Nanobody design against a DUF424 family protein

The target was a DUF424 family protein from Candidatus Sysuiplasma superficiale.

Target sequence: MFAIKIHRMPRETILAVCDSEILGMKFMDGEKRIEVYRSFYGDREIGEDELGQYMSEATIVNIVGHRSVAKAIELGYVDPERVLVIGKTVHAQFAILLK

Starting nanobody, numbered sequentially along the chain: QVQLVESGGGLVQAGGSLRLSCAASGSVSSIRFMGWYRQAPGKERELVAAIIIGADIIYYADSVKGRFTISRDNAKNTVYLQMNSLKPEDTAVYYCAALTTYSPDKYWGQGTQVTVSS

All structures and effects on binding described here were computed predictions, not measurements.

Trial 1 made the replacement I53G in CDR2, which was superior to the starting design by the score. Both isoleucine and glycine only grazed the target's Val85. Nearby, the binder's Ala55 lost its backbone hydrogen bond to the target's His66, while the binder's Asp56 came to rest against that histidine. Glycine may have let the loop settle differently at little cost in packing. This design became the running best.

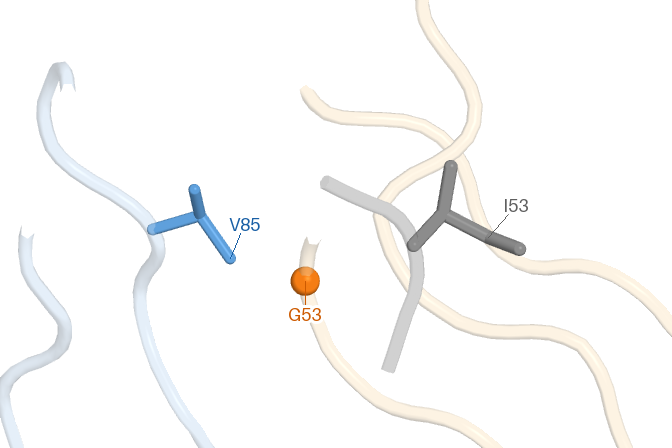
I53G near the target's Val85, with the old side chain in gray, the new one in orange and target residues in blue. Here and below, any dashes link polar atoms that lie close in one sampled model; the description keeps to bonds found in a majority of the models.

Trial 2 combined F33G in CDR1 with G53I, and the result was far inferior to the running best by the score. No reliable binding pose was predicted. The binder's Phe33 had lain against the target's Pro80 and Glu81, a surface that glycine could not cover. Since the starting design had accommodated Ile53, the missing ring was the likelier cause, though the pair did not separate the two effects.

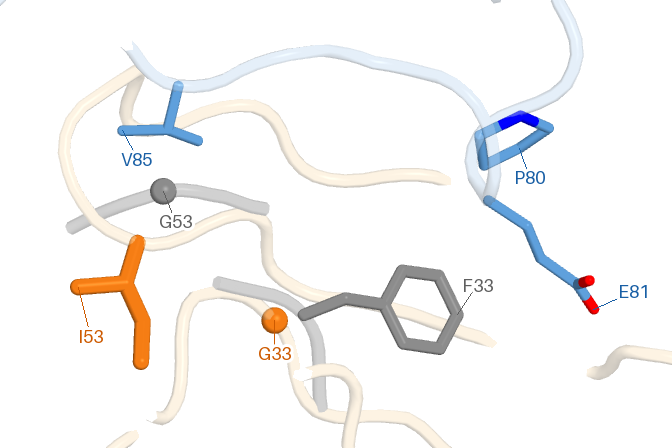
F33G and G53I, laid onto the earlier design's pose, with the target's Pro80, Glu81 and Val85.

In trial 3, L99S in CDR3 proved far inferior by the score. The binder's Leu99 had packed against the target's Glu81, and with serine the complex could not be placed with confidence. A small polar side chain probably left too much of the glutamate uncovered.

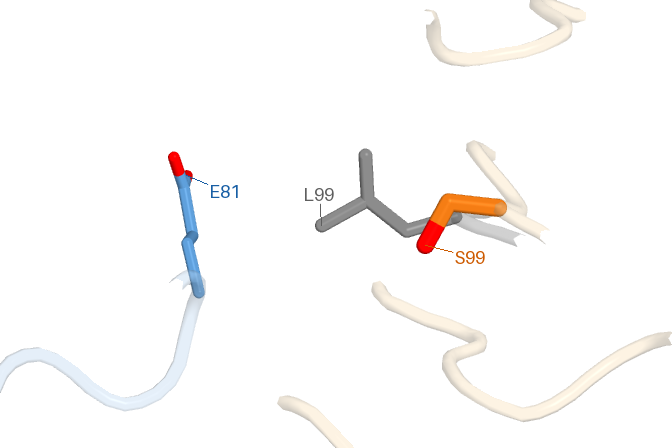
L99S beside the target's Glu81.

Trial 4 tested I52Y in CDR2, also far inferior by the score. The binder's Ile52 had sat on Pro80 and Val83, two nonpolar residues in a target loop. Tyrosine gave no dependable pose, perhaps because its long, flat side chain did not fit the space that a compact, branched one had filled.

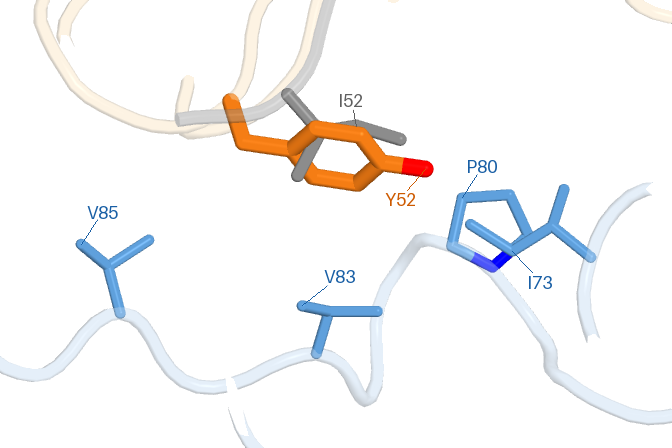
I52Y with the target's Ile73, Pro80, Val83 and Val85.

Trial 5 introduced D56L in CDR2. By the score, it was superior to the running best. Aspartate had touched and hydrogen-bonded to the target's His66, whereas leucine lay against the target's Lys88, Thr89 and Val90. The binder's neighboring Ile57 also reached Ile73 on the target's helix. This wider nonpolar contact apparently outweighed the lost hydrogen bond, and Leu56 was carried forward.

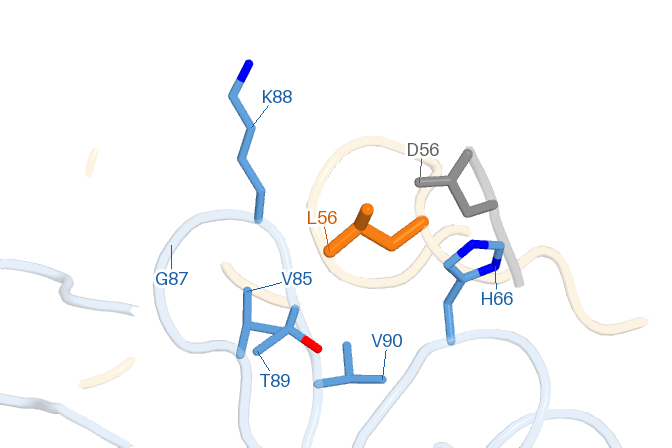
D56L with the target's His66, Lys88, Thr89 and Val90.

Trial 6, P104Y in CDR3, came out far inferior by the score. The variant had no convincing pose, yet the binder's Pro104 had made no consistent contact with the target, so contacts did not explain the result. Proline restricts the backbone and may have held CDR3 in a useful shape.

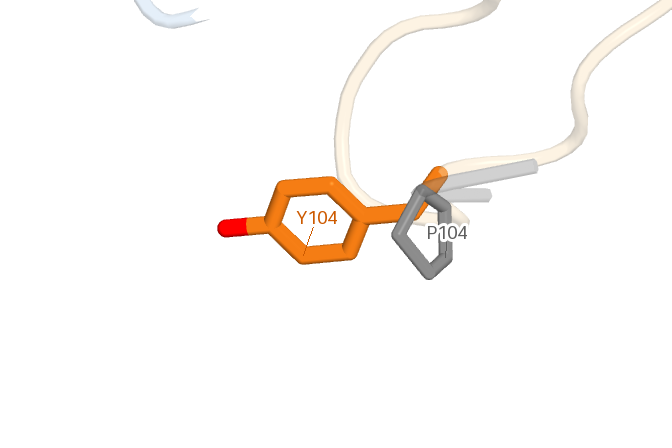
P104Y laid onto the earlier design's pose, with no target residue close enough to be drawn.

Trial 7 paired L99I with T101G, both in CDR3, and was superior by the score. Isoleucine kept leucine's packing against the target's Glu81, and glycine gave up threonine's faint contact with the target's Lys32. The new contacts came from the binder's unchanged Tyr102, which hydrogen-bonded to Asp29 and packed against Lys32 and Leu84 on the target's strands. A more flexible loop may have let the tyrosine reach them, but neither replacement was tested alone. Both entered the running best.

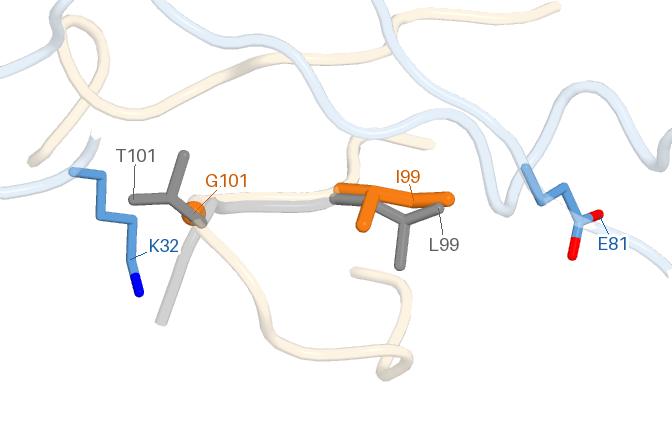
L99I and T101G with the target's Lys32 and Glu81.

In trial 8, the CDR1 replacement R32M left the design far inferior by the score. The binder's Arg32 had hydrogen-bonded to the backbone of the target's Glu81 and Val83. Methionine is also long and flexible but cannot donate such bonds, which probably explained why no credible pose remained.

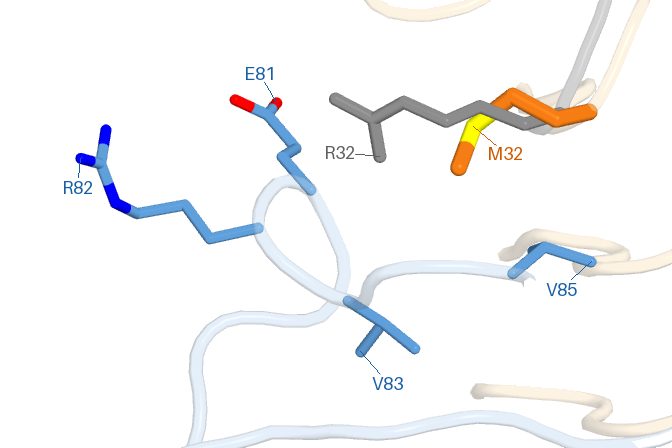
R32M with the target's Glu81, Arg82, Val83 and Val85.

Trial 9 made L56G and I99K together and was inferior by the score. Glycine lost leucine's hold on the target's Lys88, Thr89 and Val90, while lysine exchanged packing on the target's Glu81 for a hydrogen bond to its backbone. The binder's Arg32 left its two backbone partners for a salt bridge with the target's Asp29, and the binder's Phe33 came off Pro80. New contacts from the binder's Ala55 to His66 and from Tyr102 to the Val85 backbone evidently did not compensate. The loss could not be assigned to either replacement.

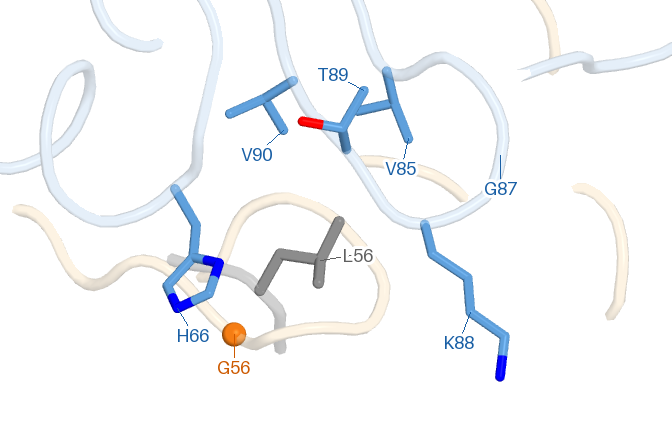
L56G with the target's His66, Lys88, Thr89 and Val90.

Trial 10 combined I52L with K106S in CDR3. The pair was far inferior by the score and yielded no trustworthy pose. The binder's Lys106 had packed against the target's Glu81 and formed a salt bridge with it, which short, uncharged serine could not do. Leucine, branched differently from isoleucine, might also have fitted the target's Pro80 and Val83 less well. Either replacement, or both, could have been responsible.

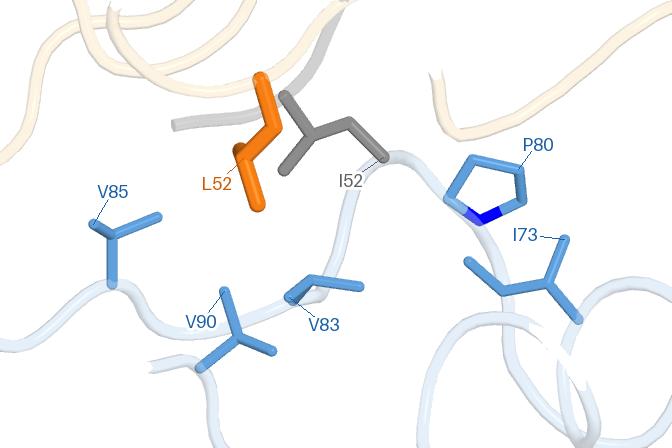
I52L laid onto the earlier design's pose, with the target's Ile73, Pro80, Val83, Val85 and Val90.

Trial 11 tried L56R, which was inferior by the score. Arginine left the target's Lys88, Thr89 and Val90 to touch and hydrogen-bond to His66, much as aspartate had. The binder's Ile57 lost the target's Ile73, although Tyr102 gained a hydrogen bond to the target's Val85 backbone. The added polar contacts seemed to be worth less than the packing they displaced.

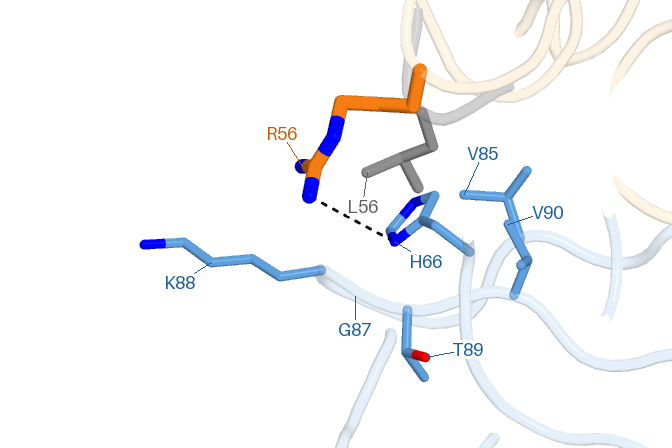
L56R with the target's His66, Lys88, Thr89 and Val90.

In trial 12, G53R was far inferior by the score. Where glycine had hardly met the target, arginine packed against Val85 and Lys88 and hydrogen-bonded to the backbone of Gly87 and Lys88. The binder's Tyr102 again bonded to the Val85 backbone. However, the binder's Leu56 shifted from Lys88 and Thr89 toward His66, and Ile57 lost Ile73. A large side chain here appeared to make its own contacts at its neighbors' expense.

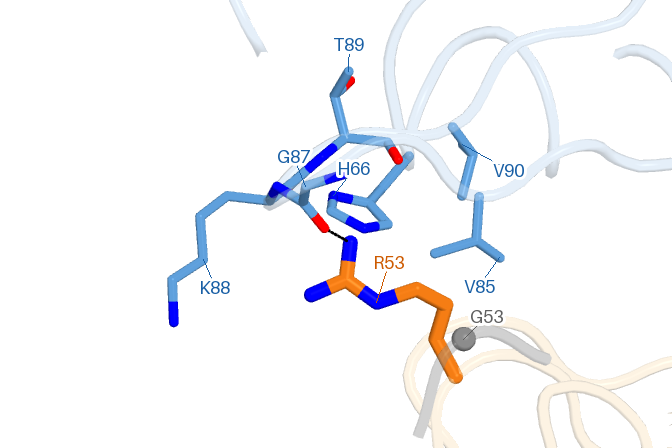
G53R with the target's His66, Val85, Gly87, Lys88 and Thr89.

Trial 13 joined L56T with Y102L, and by the score this design was far inferior. Threonine rested on the target's His66 instead of leucine's three partners, and the binder's Ile57 lost Ile73. Leucine at 102 had no hydroxyl to offer the target's Asp29 and only brushed Lys32 and Leu84. Weakening two patches at once might account for the size of the drop, but their shares were unknown.

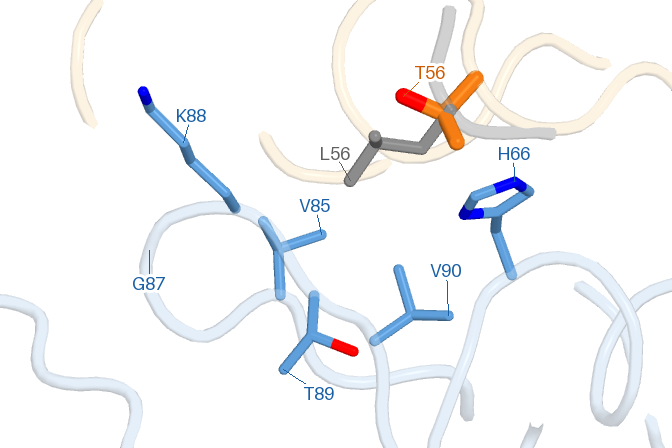
L56T with the target's His66, Lys88, Thr89 and Val90.

Trial 14 made L56Q, inferior by the score. Glutamine likewise lay against the target's His66 rather than Lys88, Thr89 and Val90, and the binder's Ile57 parted from Ile73. The binder's Tyr102 gained the Val85 backbone bond but lost its packing on Leu84. Since glutamine is uncharged and close to leucine in size, the result suggested that nonpolar character mattered at this position.

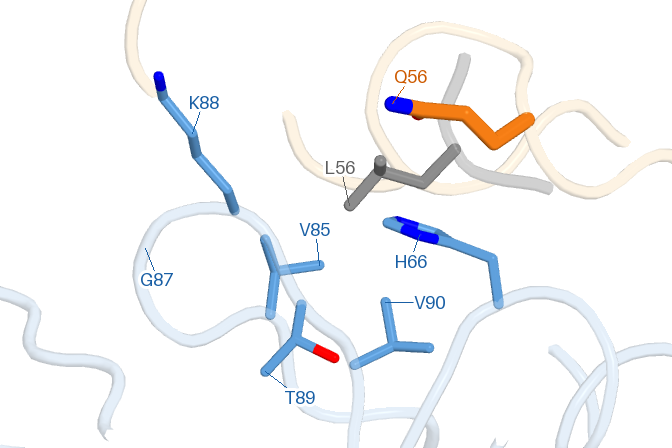
L56Q with the target's His66, Lys88, Thr89 and Val90.

With F33V in trial 15, the design was far inferior by the score. The phenylalanine ring had spanned the target's Pro80 and Glu81, and valine produced no well-defined pose. In line with the earlier glycine variant, this single replacement suggested that the position needed a broad side chain and that hydrophobicity alone was not enough.

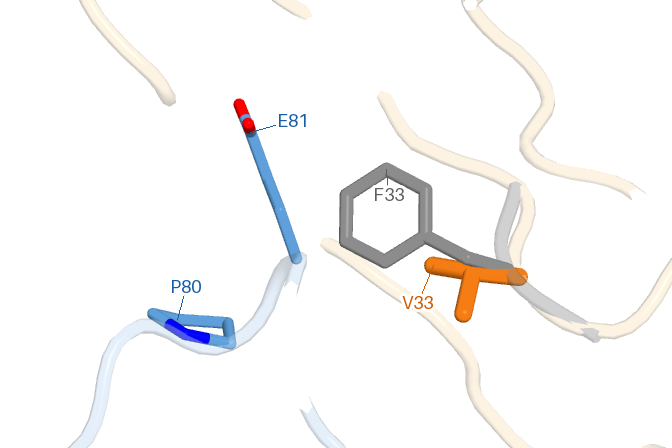
F33V laid onto the earlier design's pose, with the target's Pro80 and Glu81.

Trial 16 brought together I52T and I57L, which were inferior by the score. Threonine stayed on the target's Pro80 and hydrogen-bonded to its backbone, but lost Val83. Leucine kept His66, Val69 and Ala70 on the target's helix but missed Ile73 and Val90. The binder's Leu56 also lost Lys88 and Thr89, while Tyr102 gained the Val85 backbone bond. Thinner packing across CDR2 was a plausible cause, without either replacement being singled out.

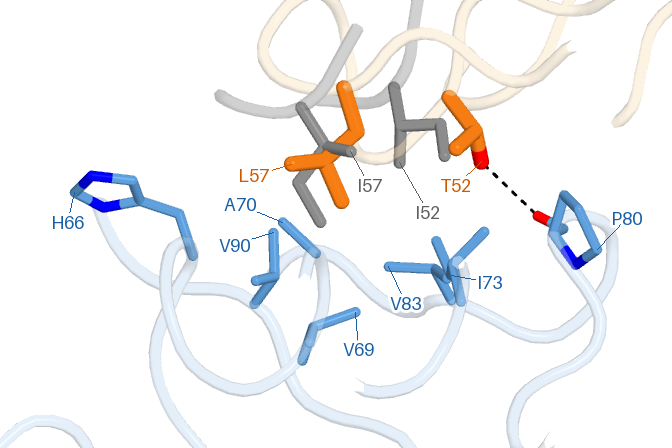
I52T and I57L with the target's His66, Val69, Ala70, Ile73, Pro80, Val83 and Val90.

Trial 17 made L56F and Y102F. By the score, the combination was inferior. Phenylalanine at 56 kept the target's Lys88 and Val90 but not Thr89. At 102 it still packed against the target's Lys32, but lost Leu84 and, lacking a hydroxyl, the bond to Asp29. Each ring preserved only part of the earlier contacts, and either loss could have mattered.

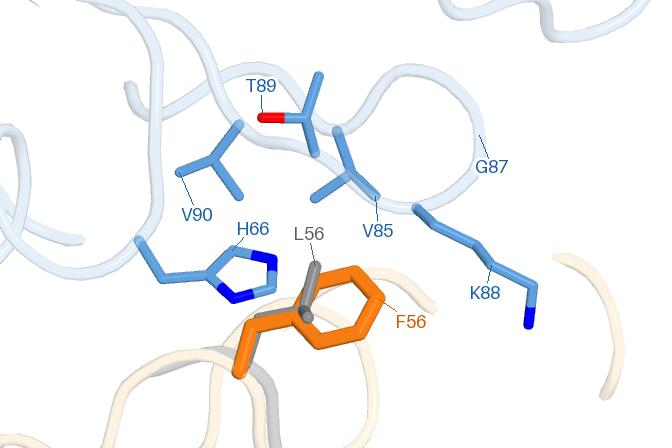
L56F with the target's Lys88, Thr89 and Val90.

Trial 18 restored the starting residue with L56D and was inferior by the score. Aspartate returned to the target's His66, giving up leucine's patch, and the binder's Ile57 again lost Ile73. The binder's Tyr102 bonded to the Val85 backbone, as in several other inferior designs. The preference for leucine thus held after the changes in CDR3.

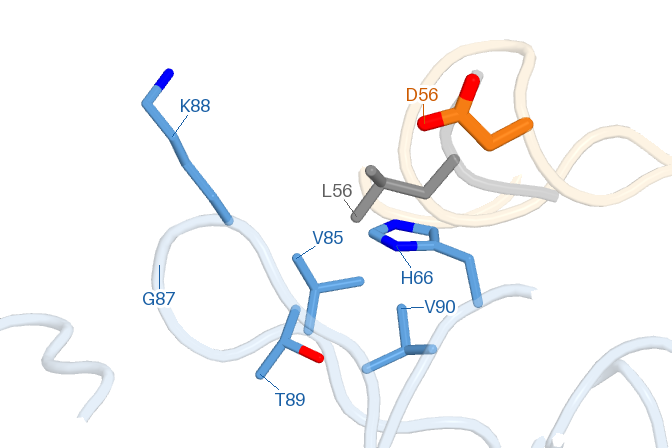
L56D with the target's His66, Lys88, Thr89 and Val90.

The best design overall came from trial 7 and carried I53G, D56L, L99I and T101G. It was far superior to the starting design by the score, and its interface was predicted with moderate confidence.

Final sequence: QVQLVESGGGLVQAGGSLRLSCAASGSVSSIRFMGWYRQAPGKERELVAAIIGGALIIYYADSVKGRFTISRDNAKNTVYLQMNSLKPEDTAVYYCAAITGYSPDKYWGQGTQVTVSS

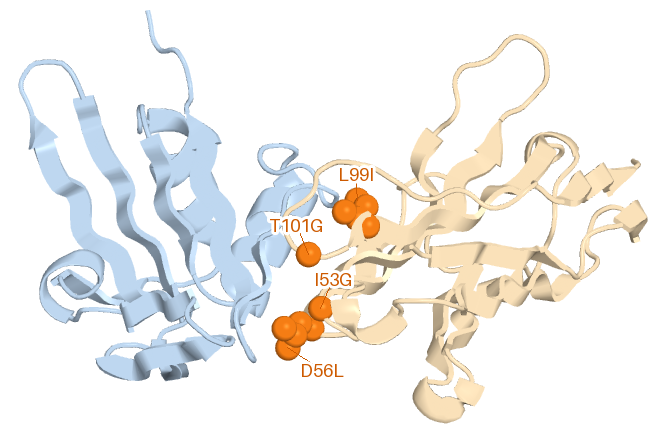
The whole final complex, with the target in pale blue, the binder in pale orange and side chains that differ from the start as orange spheres.

The predictions favored a binder that enclosed the target's loop from Pro80 to Val83. This involved Arg32 for backbone hydrogen bonds, the broad ring of Phe33, compact Ile52, and leucine or isoleucine at 99. The binder's Tyr37 hydrogen-bonded to Glu81 and Lys106 formed a salt bridge with it, while Leu47 and Tyr59 rested on Pro80, though none of these four was varied alone. On either side, the predictions favored Leu56 against the target's Lys88, Thr89 and Val90, Ile57 along the helix, and Tyr102 reaching Asp29, Lys32 and Leu84. The favored loops had glycine at 53 and proline at 104, with glycine at 101 supported only in combination.

The predictions disfavored small side chains at binder positions 33 and 99, bulky ones at 52 and 53, polar or charged ones at 56, and the loss of Arg32's hydrogen-bond donors. Extra hydrogen bonds did not improve predicted binding when they came at the cost of established packing.